Researcher: The target is an RNA-binding protein from Chitinilyticum, possibly just one domain of it: MQIMITNLPSDASAESVTRLLHEELGLGAAHDITMAPGLGERVAALFSLDASDAAVHALIDKLNGYHWQGRTLGASHASMFKE

The starting design is a nanobody: QVQLQESGGGLVQTGGSLRLSCKASGRISSNTLMAWSRQAPGKQREFVASIRWGDGSTYYSGSVKGRFTVSRDNAKETVYLQMNDLKPEDSAVYYCAAFIFYRYGGSPYVDYYWGRGTQVTVSS

Co-folded model of the target and the binder:
């Protein structure tokens, strides 16, 4: 299942987001972390997690409002990026 | 590109209700995440609620869950925030945002758009 993190600082990288997911949040199974740049000062990231719907929803709830590197993050399911 | 216009802010007593609106103009797609955030003086901007345009899935911060409801009207390209049981700590400038995700050359991108904000003041 694919998840997106929004409102990341512009200097966030796949490496720093991987450390957030694996080390700070304990989600060692998170994989395929990809940055989504765009216009402005903020970026997003996409990642995959093989977990139950309930576990993914709980993670999204935790990420929404999570303070990290001076920003308050957002999150959502990213099924809109499926081909 | 997208332009966002919030309305519906104002002064209300504790326990009261307000309904905020955010009208989007421009390209809104199923890949758009619409969000409300707020910022009180001296505080960082905080997440309030969001809705996925494509399927209507909603997310709420713990501080507003059960009191606030985010909804959409696809025909009007408008997102609403119904705020009930308002408290003085809900006083803030409320911002609407659109996060538009797309692919170009197989790579994902996101564009962020923000409204100017609307003031909500809850008196005791």
């Amino acid at each position: 299942m694919q998840i997106m993190i929004t409102n990341l600082p512009s200097d966030a990288s796949a490496e720093s987001v991987t450390r957030l997911l694996h080390e700070e949040l304990g989600l060692g199974a998170a994989h395929d972390i990809t940055m989504a740049p765009g216009l402005g000062e903020r970026v997003a990231a996409l990642f995959s997690l093989d977990a139950s719907d309930a576990a993914v929803h709980a993670l999204i709830d935790k990420l929404n409002g999570y303070h990290w590197q001076g920003r308050t993050l957002g999150a959502s399911h990213a099924s809109m990026f499926k081909e | 590109q997208v332009q966002l216009q919030e309305s519906g802010g104002g002064l209300v007593q504790t326990g009261g209700s307000l309904r905020l609106s955010c009208k989007a103009s421009g390209r809104i797609s199923s890949n758009t995440l619409m969000a409300w955030s707020r910022q009180a003086p001296g505080k960082q901007r905080e997440f309030v609620a969001s809705i996925r345009w494509g399927d209507g899935s909603t997310y709420y911060s713990g501080s507003v869950k059960g009191r606030f409801t985010v909804s959409r009207d696809n025909a009007k390209e408008t997102v609403y925030l119904q705020m009930n049981d308002l408290k003085p700590e809900d006083s803030a400038v409320y911002y609407c945002a659109a996060f538009i995700f797309y692919r170009y050359g197989g790579s994902p991108y996101v564009d962020y758009y923000w409204g100017r904000g609307t003031q909500v003041t809850v008196s005791s």

How does it sit on the target?

Modeller: All structures and binding effects here are computed, and only experiments could confirm them. Numbering is sequential along each chain, with no antibody scheme, and residues are the binder's unless I assign them to the target.

CDR3 supplies much of the interface. V110, D111 and Y112 hydrogen-bond to the backbone of the target loop from P37 to V43, while F99, F101 and P108 rest against target strands. N31 in CDR1 and R52 in CDR2 meet target M80, and Y59 in CDR2 lies against target I60 and S76. Framework residues R45 and F47 reach target T72 and N64.

Researcher: What does N31R in CDR1 do?

Modeller: It ranks higher and becomes the incumbent. Asparagine simply rests against target M80, whereas arginine hydrogen-bonds to that residue's backbone. A longer hydrogen-bond donor probably reaches the target's short C-terminal helix more easily.

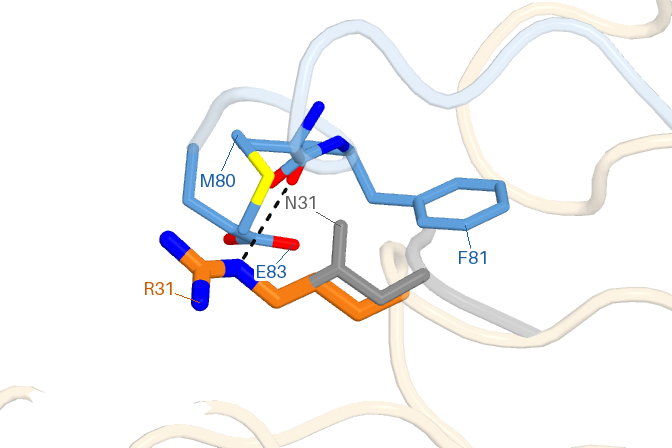
N31R near target M80, F81 and E83, with the old side chain gray, the new one orange and target residues blue. These views use one predicted model apiece and draw its polar contacts as dashes; a bond that most other predictions lack is treated as absent in the text.

Researcher: And Y109I, in CDR3?

Modeller: Computed binding goes down sharply. The tyrosine lies against target P37, and with isoleucine the binder cannot be placed reliably. Aromatic rings pair well with proline, and a beta-branched residue may also strain the loop, though both explanations are inferences.

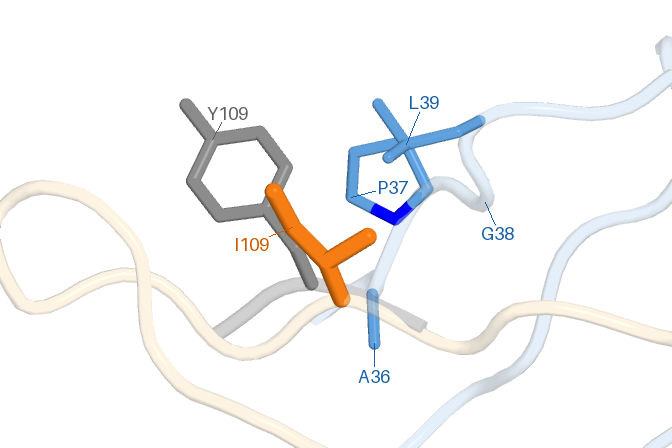
Y109I beside target A36, P37, G38 and L39.

Researcher: What about R31F?

Modeller: The calculation strongly disfavors it. Phenylalanine cannot make arginine's hydrogen bond and only grazes target M80 and E83. R52 gains contact with target S79, but Q44, R45 and Y59 lose hydrogen bonds to target H67, T72 and H77, so the disturbance appears to spread beyond CDR1.

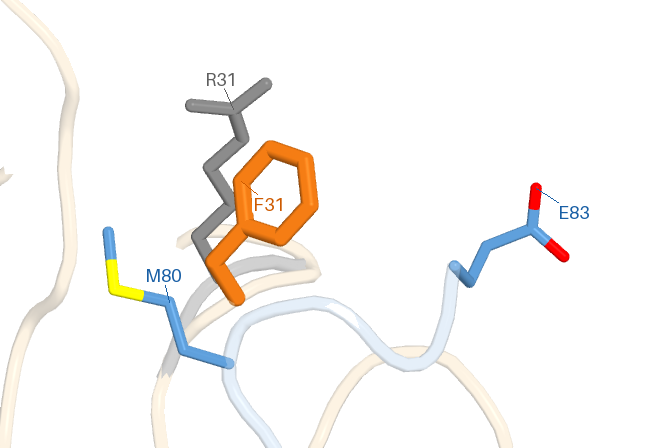
R31F near target M80 and E83, with the old binder laid onto the new pose.

Researcher: How does Y59K in CDR2 fare?

Modeller: It ranks far lower. In the incumbent, tyrosine nestles against target H57, I60, S76 and H77, and hydrogen-bonds to both the backbone and side chain of that last histidine. Lysine holds no stable contact, the pose shifts, and the framework bonds to target H67 and T72 disappear. A flexible, charged chain seems a poor substitute for the broad ring.

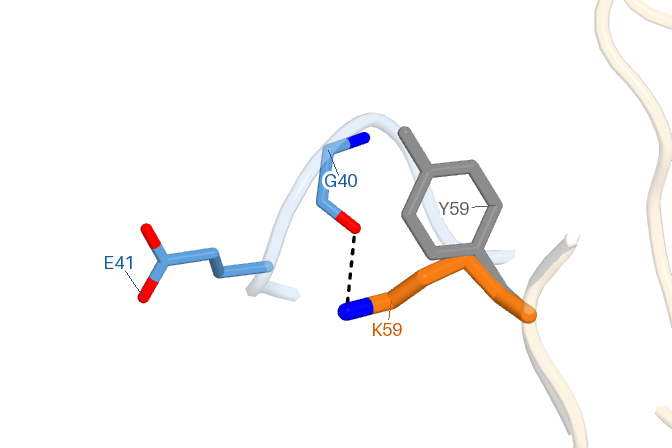
Y59K with target G40 and E41, the old binder laid onto the new pose.

Researcher: Suppose R31L comes together with R103V and Y112D in CDR3.

Modeller: That combination is predicted to be very harmful, and it gives no dependable pose. Leucine cannot reproduce the R31 hydrogen bond. Aspartate removes a ring that touches target T6, N7, R42 and V43, while R103 has no lasting contact to lose. Positions 31 and 112 are the likelier causes, but this design cannot separate them.

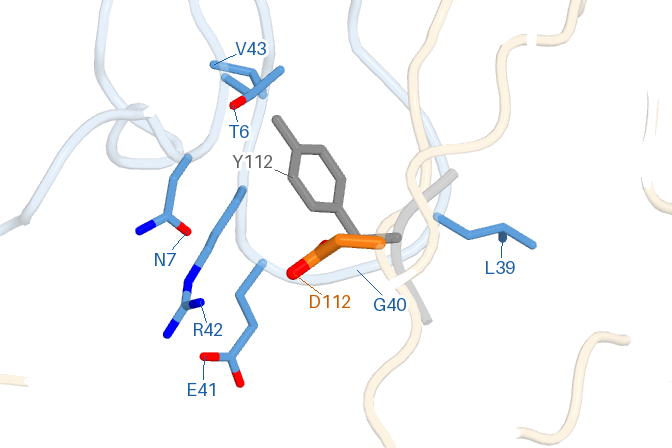
Y112D laid onto the earlier pose, near target T6, N7 and the loop from L39 to V43.

Researcher: What happens with F99Y in CDR3?

Modeller: It ranks about the same, so the incumbent keeps phenylalanine. Either ring sits against target T6. The added hydroxyl finds no hydrogen-bond partner on the target, and Y112 loses its packing against target N7 at no evident cost.

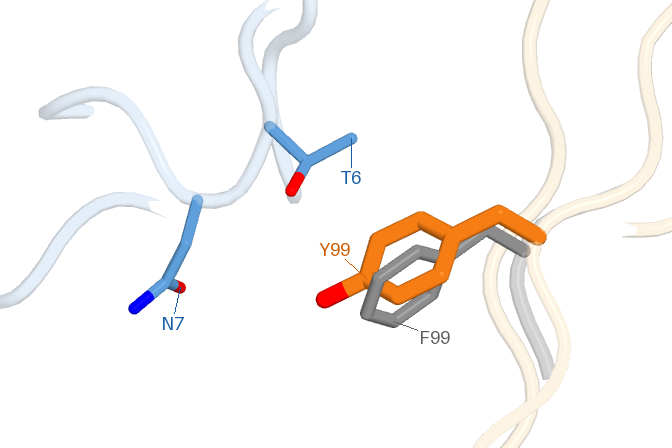
F99Y beside target T6 and N7.

Researcher: And F101I, further along that loop?

Modeller: Computed binding drops steeply. Phenylalanine bridges target M4 on a strand and target F81 on the terminal helix, whereas the isoleucine design has no trustworthy placement. Spanning that hydrophobic patch probably takes the reach and flat face of a ring.

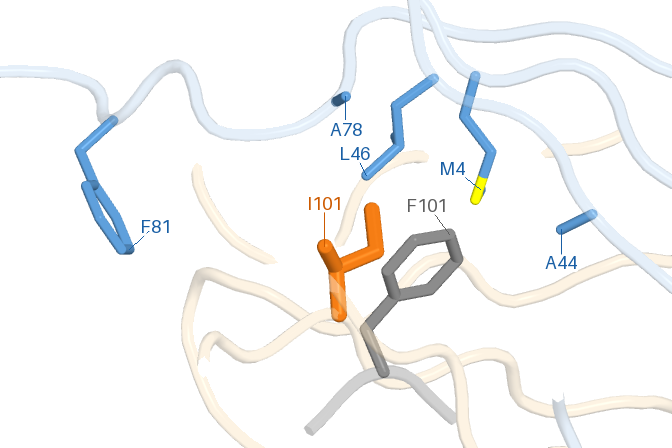
F101I among target M4, A44, L46, A78 and F81.

Researcher: What comes of combining R52N, F101Y and Y109R?

Modeller: This design ranks far higher, and all three changes join R31 in the incumbent. R52 only brushes target S76, H77 and S79. The shorter asparagine hydrogen-bonds to target S76 and the backbone of target H77, and it touches target F81.

Y101 keeps contact with target F81 while trading target M4 for L46, and R109 lies against target P37 as tyrosine does. Elsewhere, R31 gains a bond to the backbone of target E83, and V110 loses contact with target A36. The new bonds at position 52 are an attractive explanation, but no single change can take the credit.

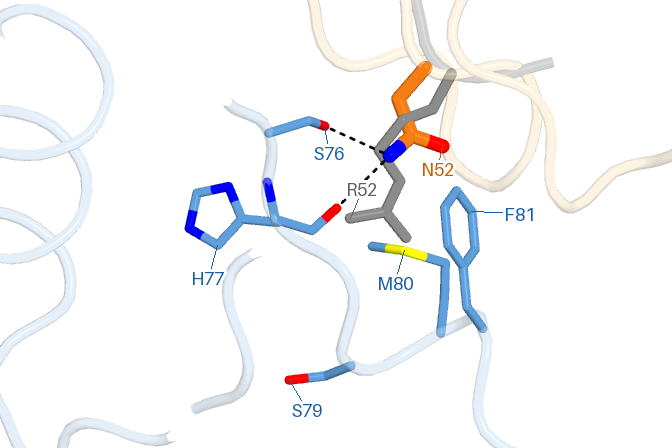
R52N beside target S76, H77, S79, M80 and F81.

Researcher: How does V110I in CDR3 compare?

Modeller: It is heavily disfavored. Isoleucine keeps the backbone bond to target P37 and the contact with target A44, and adds target M4 and A36. However, Y112 loses its backbone bond to target L39, and R31 exchanges its bonds to the backbone of target F81 and E83 for a salt bridge with the latter. The extra bulk may wedge neighbouring parts of the interface apart.

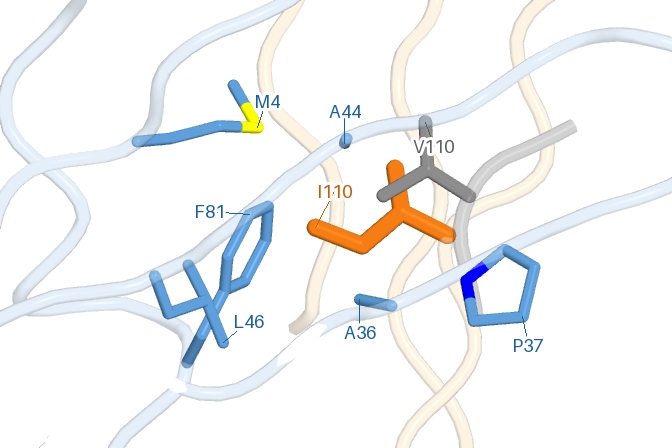
V110I among target M4, A36, P37, A44, L46 and F81.

Researcher: What about S30D in CDR1?

Modeller: It is predicted to be harmless but brings no gain, so serine stays. Both side chains merely skim target F81. R31 loses its bond to the backbone of target E83, which suggests that this particular bond matters little.

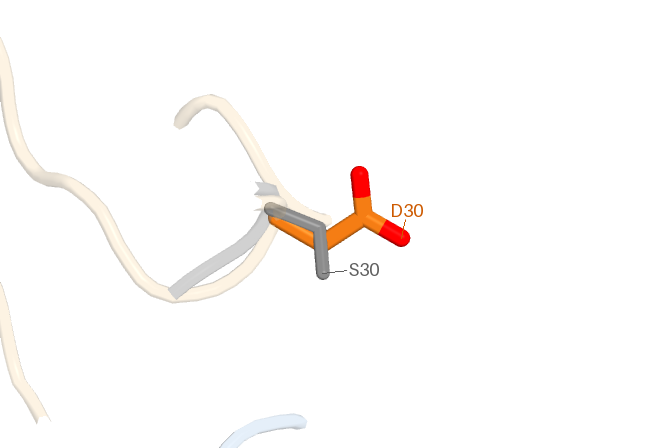
S30D, with no target residue close enough to be drawn.

Researcher: And D55S in CDR2, with D111N and Y112R in CDR3?

Modeller: Computed binding goes down. D55 gives up its contact with target M80, D111 gives up its packing and hydrogen bond at target L39, and neither replacement finds a steady partner. The pose is different, with R112 away from the tyrosine's site, touching target Q2, forming a salt bridge with target D32 and hydrogen-bonding to target S48. Those interactions apparently fail to repay the lost hold on the target loop.

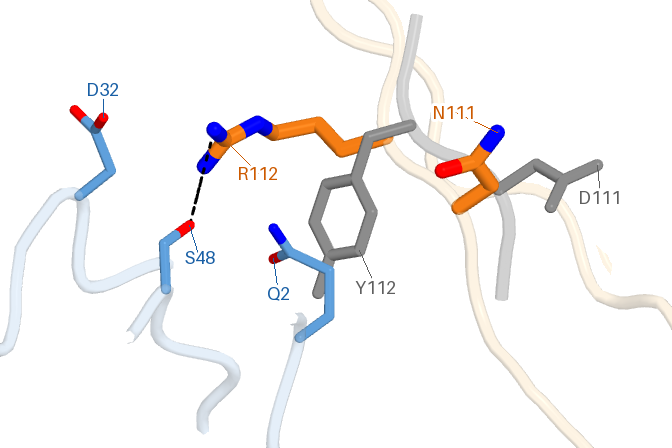
Y112R and D111N with target Q2, D32 and S48, the old binder laid onto the new pose.

Researcher: What does Y59S do?

Modeller: It ranks lower than the incumbent. Serine retains a hydroxyl, yet keeps neither the packing against target I60 and S76 nor the bonds to target H77. Taken with the lysine result, this suggests that the ring both covers the surface and holds the hydroxyl within reach of its partner.

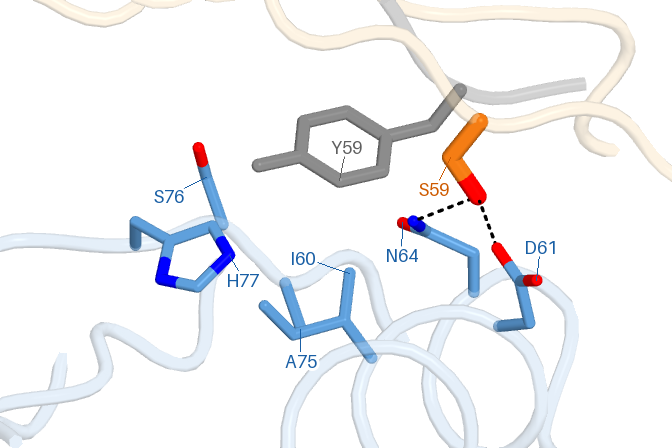
Y59S near target I60, D61, N64, A75, S76 and H77.

Researcher: How about N52K, Y101F and R109Y together?

Modeller: The calculation disfavors them by a wide margin. Positions 101 and 109 regain their starting residues and contacts. Lysine bonds to target S79 and touches target M80, in place of asparagine's bonds to target S76 and H77, and R31 loses its hold on target F81 and E83. This fits a preference for a short polar residue at 52, although the three changes are again entangled.

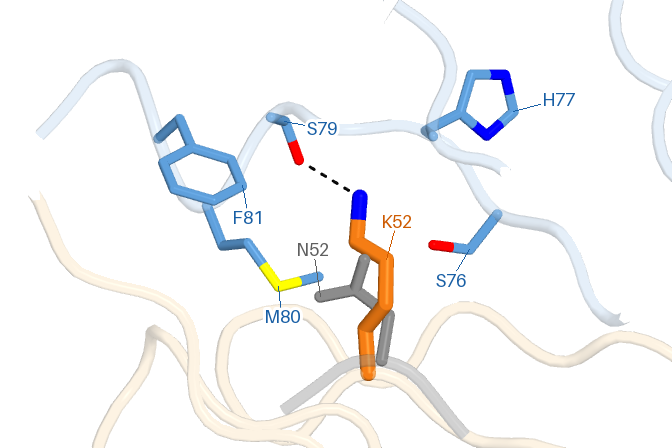
N52K beside target S76, H77, S79, M80 and F81.

Researcher: What is the result of Y112H?

Modeller: Computed binding goes up, and histidine enters the incumbent. It keeps the bonds to the backbone of target N7 and L39, and still lies against target R42 and V43. It gives up packing on target T6 and N7 and the bond to target V43, but gains target A44, while V110 recovers target A36. The smaller ring may let CDR3 settle better, though the contacts alone do not clearly explain the gain.

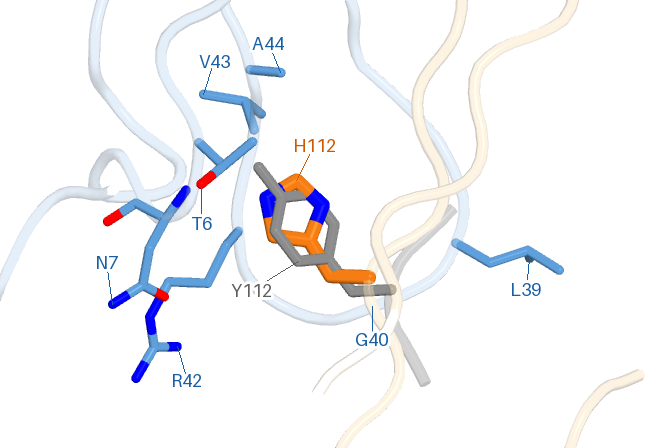
Y112H among target T6, N7, L39, G40, R42, V43 and A44.

Researcher: And R31E with Y59F and, in CDR3, Y113T?

Modeller: That design ranks far lower, with no reliable pose. Glutamate cannot donate arginine's hydrogen bond to the backbone of target F81, and phenylalanine lacks the hydroxyl for bonding to target H77. Y113 hardly meets target L39, so I suspect the other two changes more, without being able to isolate either.

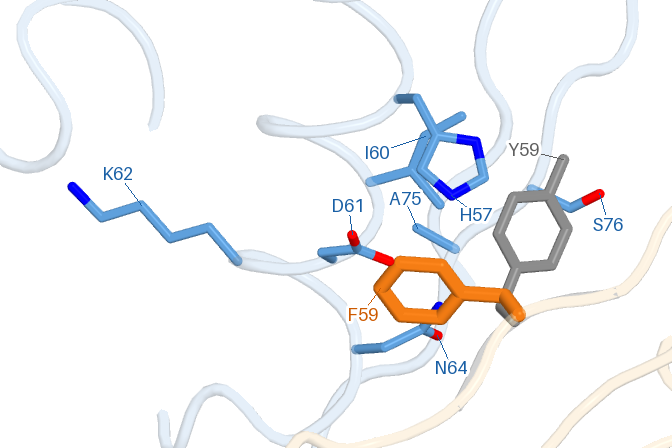
Y59F laid onto the earlier pose, near target H57, I60, N64 and S76.

Researcher: What about L33H in CDR1, combined with Y59Q and V110Y?

Modeller: Together they are predicted to be severely harmful, and no convincing pose emerges. Histidine brings polarity to where leucine touches target M4 and S76, and glutamine removes the ring at 59. Tyrosine probably crowds valine's site between target M4, A36 and A44, where even isoleucine is disfavored. Any of these could contribute.

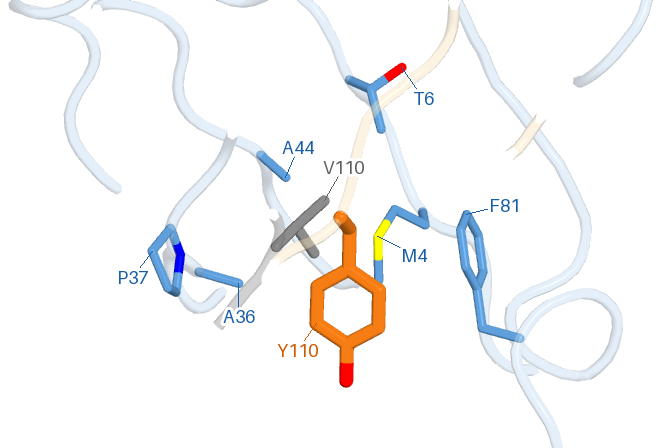
V110Y among target M4, T6, A36, P37, A44 and F81.

Researcher: Which design comes out best overall?

Modeller: The one carrying N31R, R52N, F101Y, Y109R and Y112H. It ranks far above the start, and its interface is predicted with confidence. Its sequence is: QVQLQESGGGLVQTGGSLRLSCKASGRISSRTLMAWSRQAPGKQREFVASINWGDGSTYYSGSVKGRFTVSRDNAKETVYLQMNDLKPEDSAVYYCAAFIYYRYGGSPRVDHYWGRGTQVTVSS

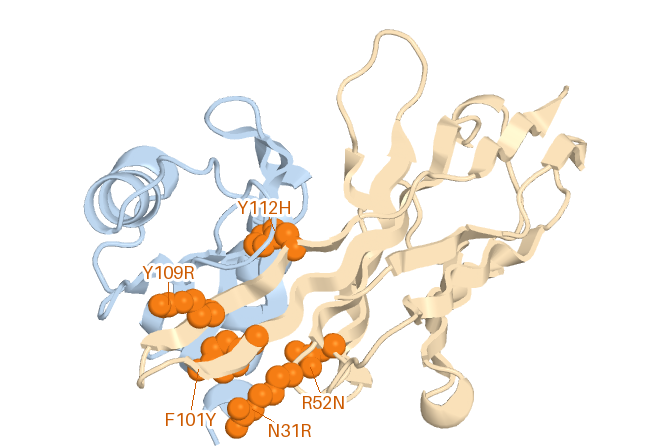
The whole final complex, with the target pale blue, the binder pale orange and side chains that differ from the start as orange spheres.

Researcher: So what does this target want from a binder?

Modeller: The predictions favor hydrogen bonds to the target's backbone, supported by closely sized side chains. Along the target loop from P37 to V43, that means a small valine at 110 and a compact polar ring at 112, with histidine ahead of tyrosine. D111 also bonds to this loop, though its contribution is not isolated. Tyrosine or arginine at 109 can lie against target P37.

Toward the target's C-terminus, they favor a long hydrogen-bond donor, arginine, at 31, an aromatic ring at 101 against target F81, and tyrosine at 59 to bridge target I60 and H77. Asparagine at 52 is favored in company with Y101 and R109. Position 30 tolerates aspartate, and 99 accepts phenylalanine or tyrosine.

They argue against extra bulk at 110, isoleucine at 101 or 109, phenylalanine at 31, and losing the tyrosine at 59. Added packing or a new salt bridge is no assurance of better computed binding when existing bonds to the target's backbone are lost.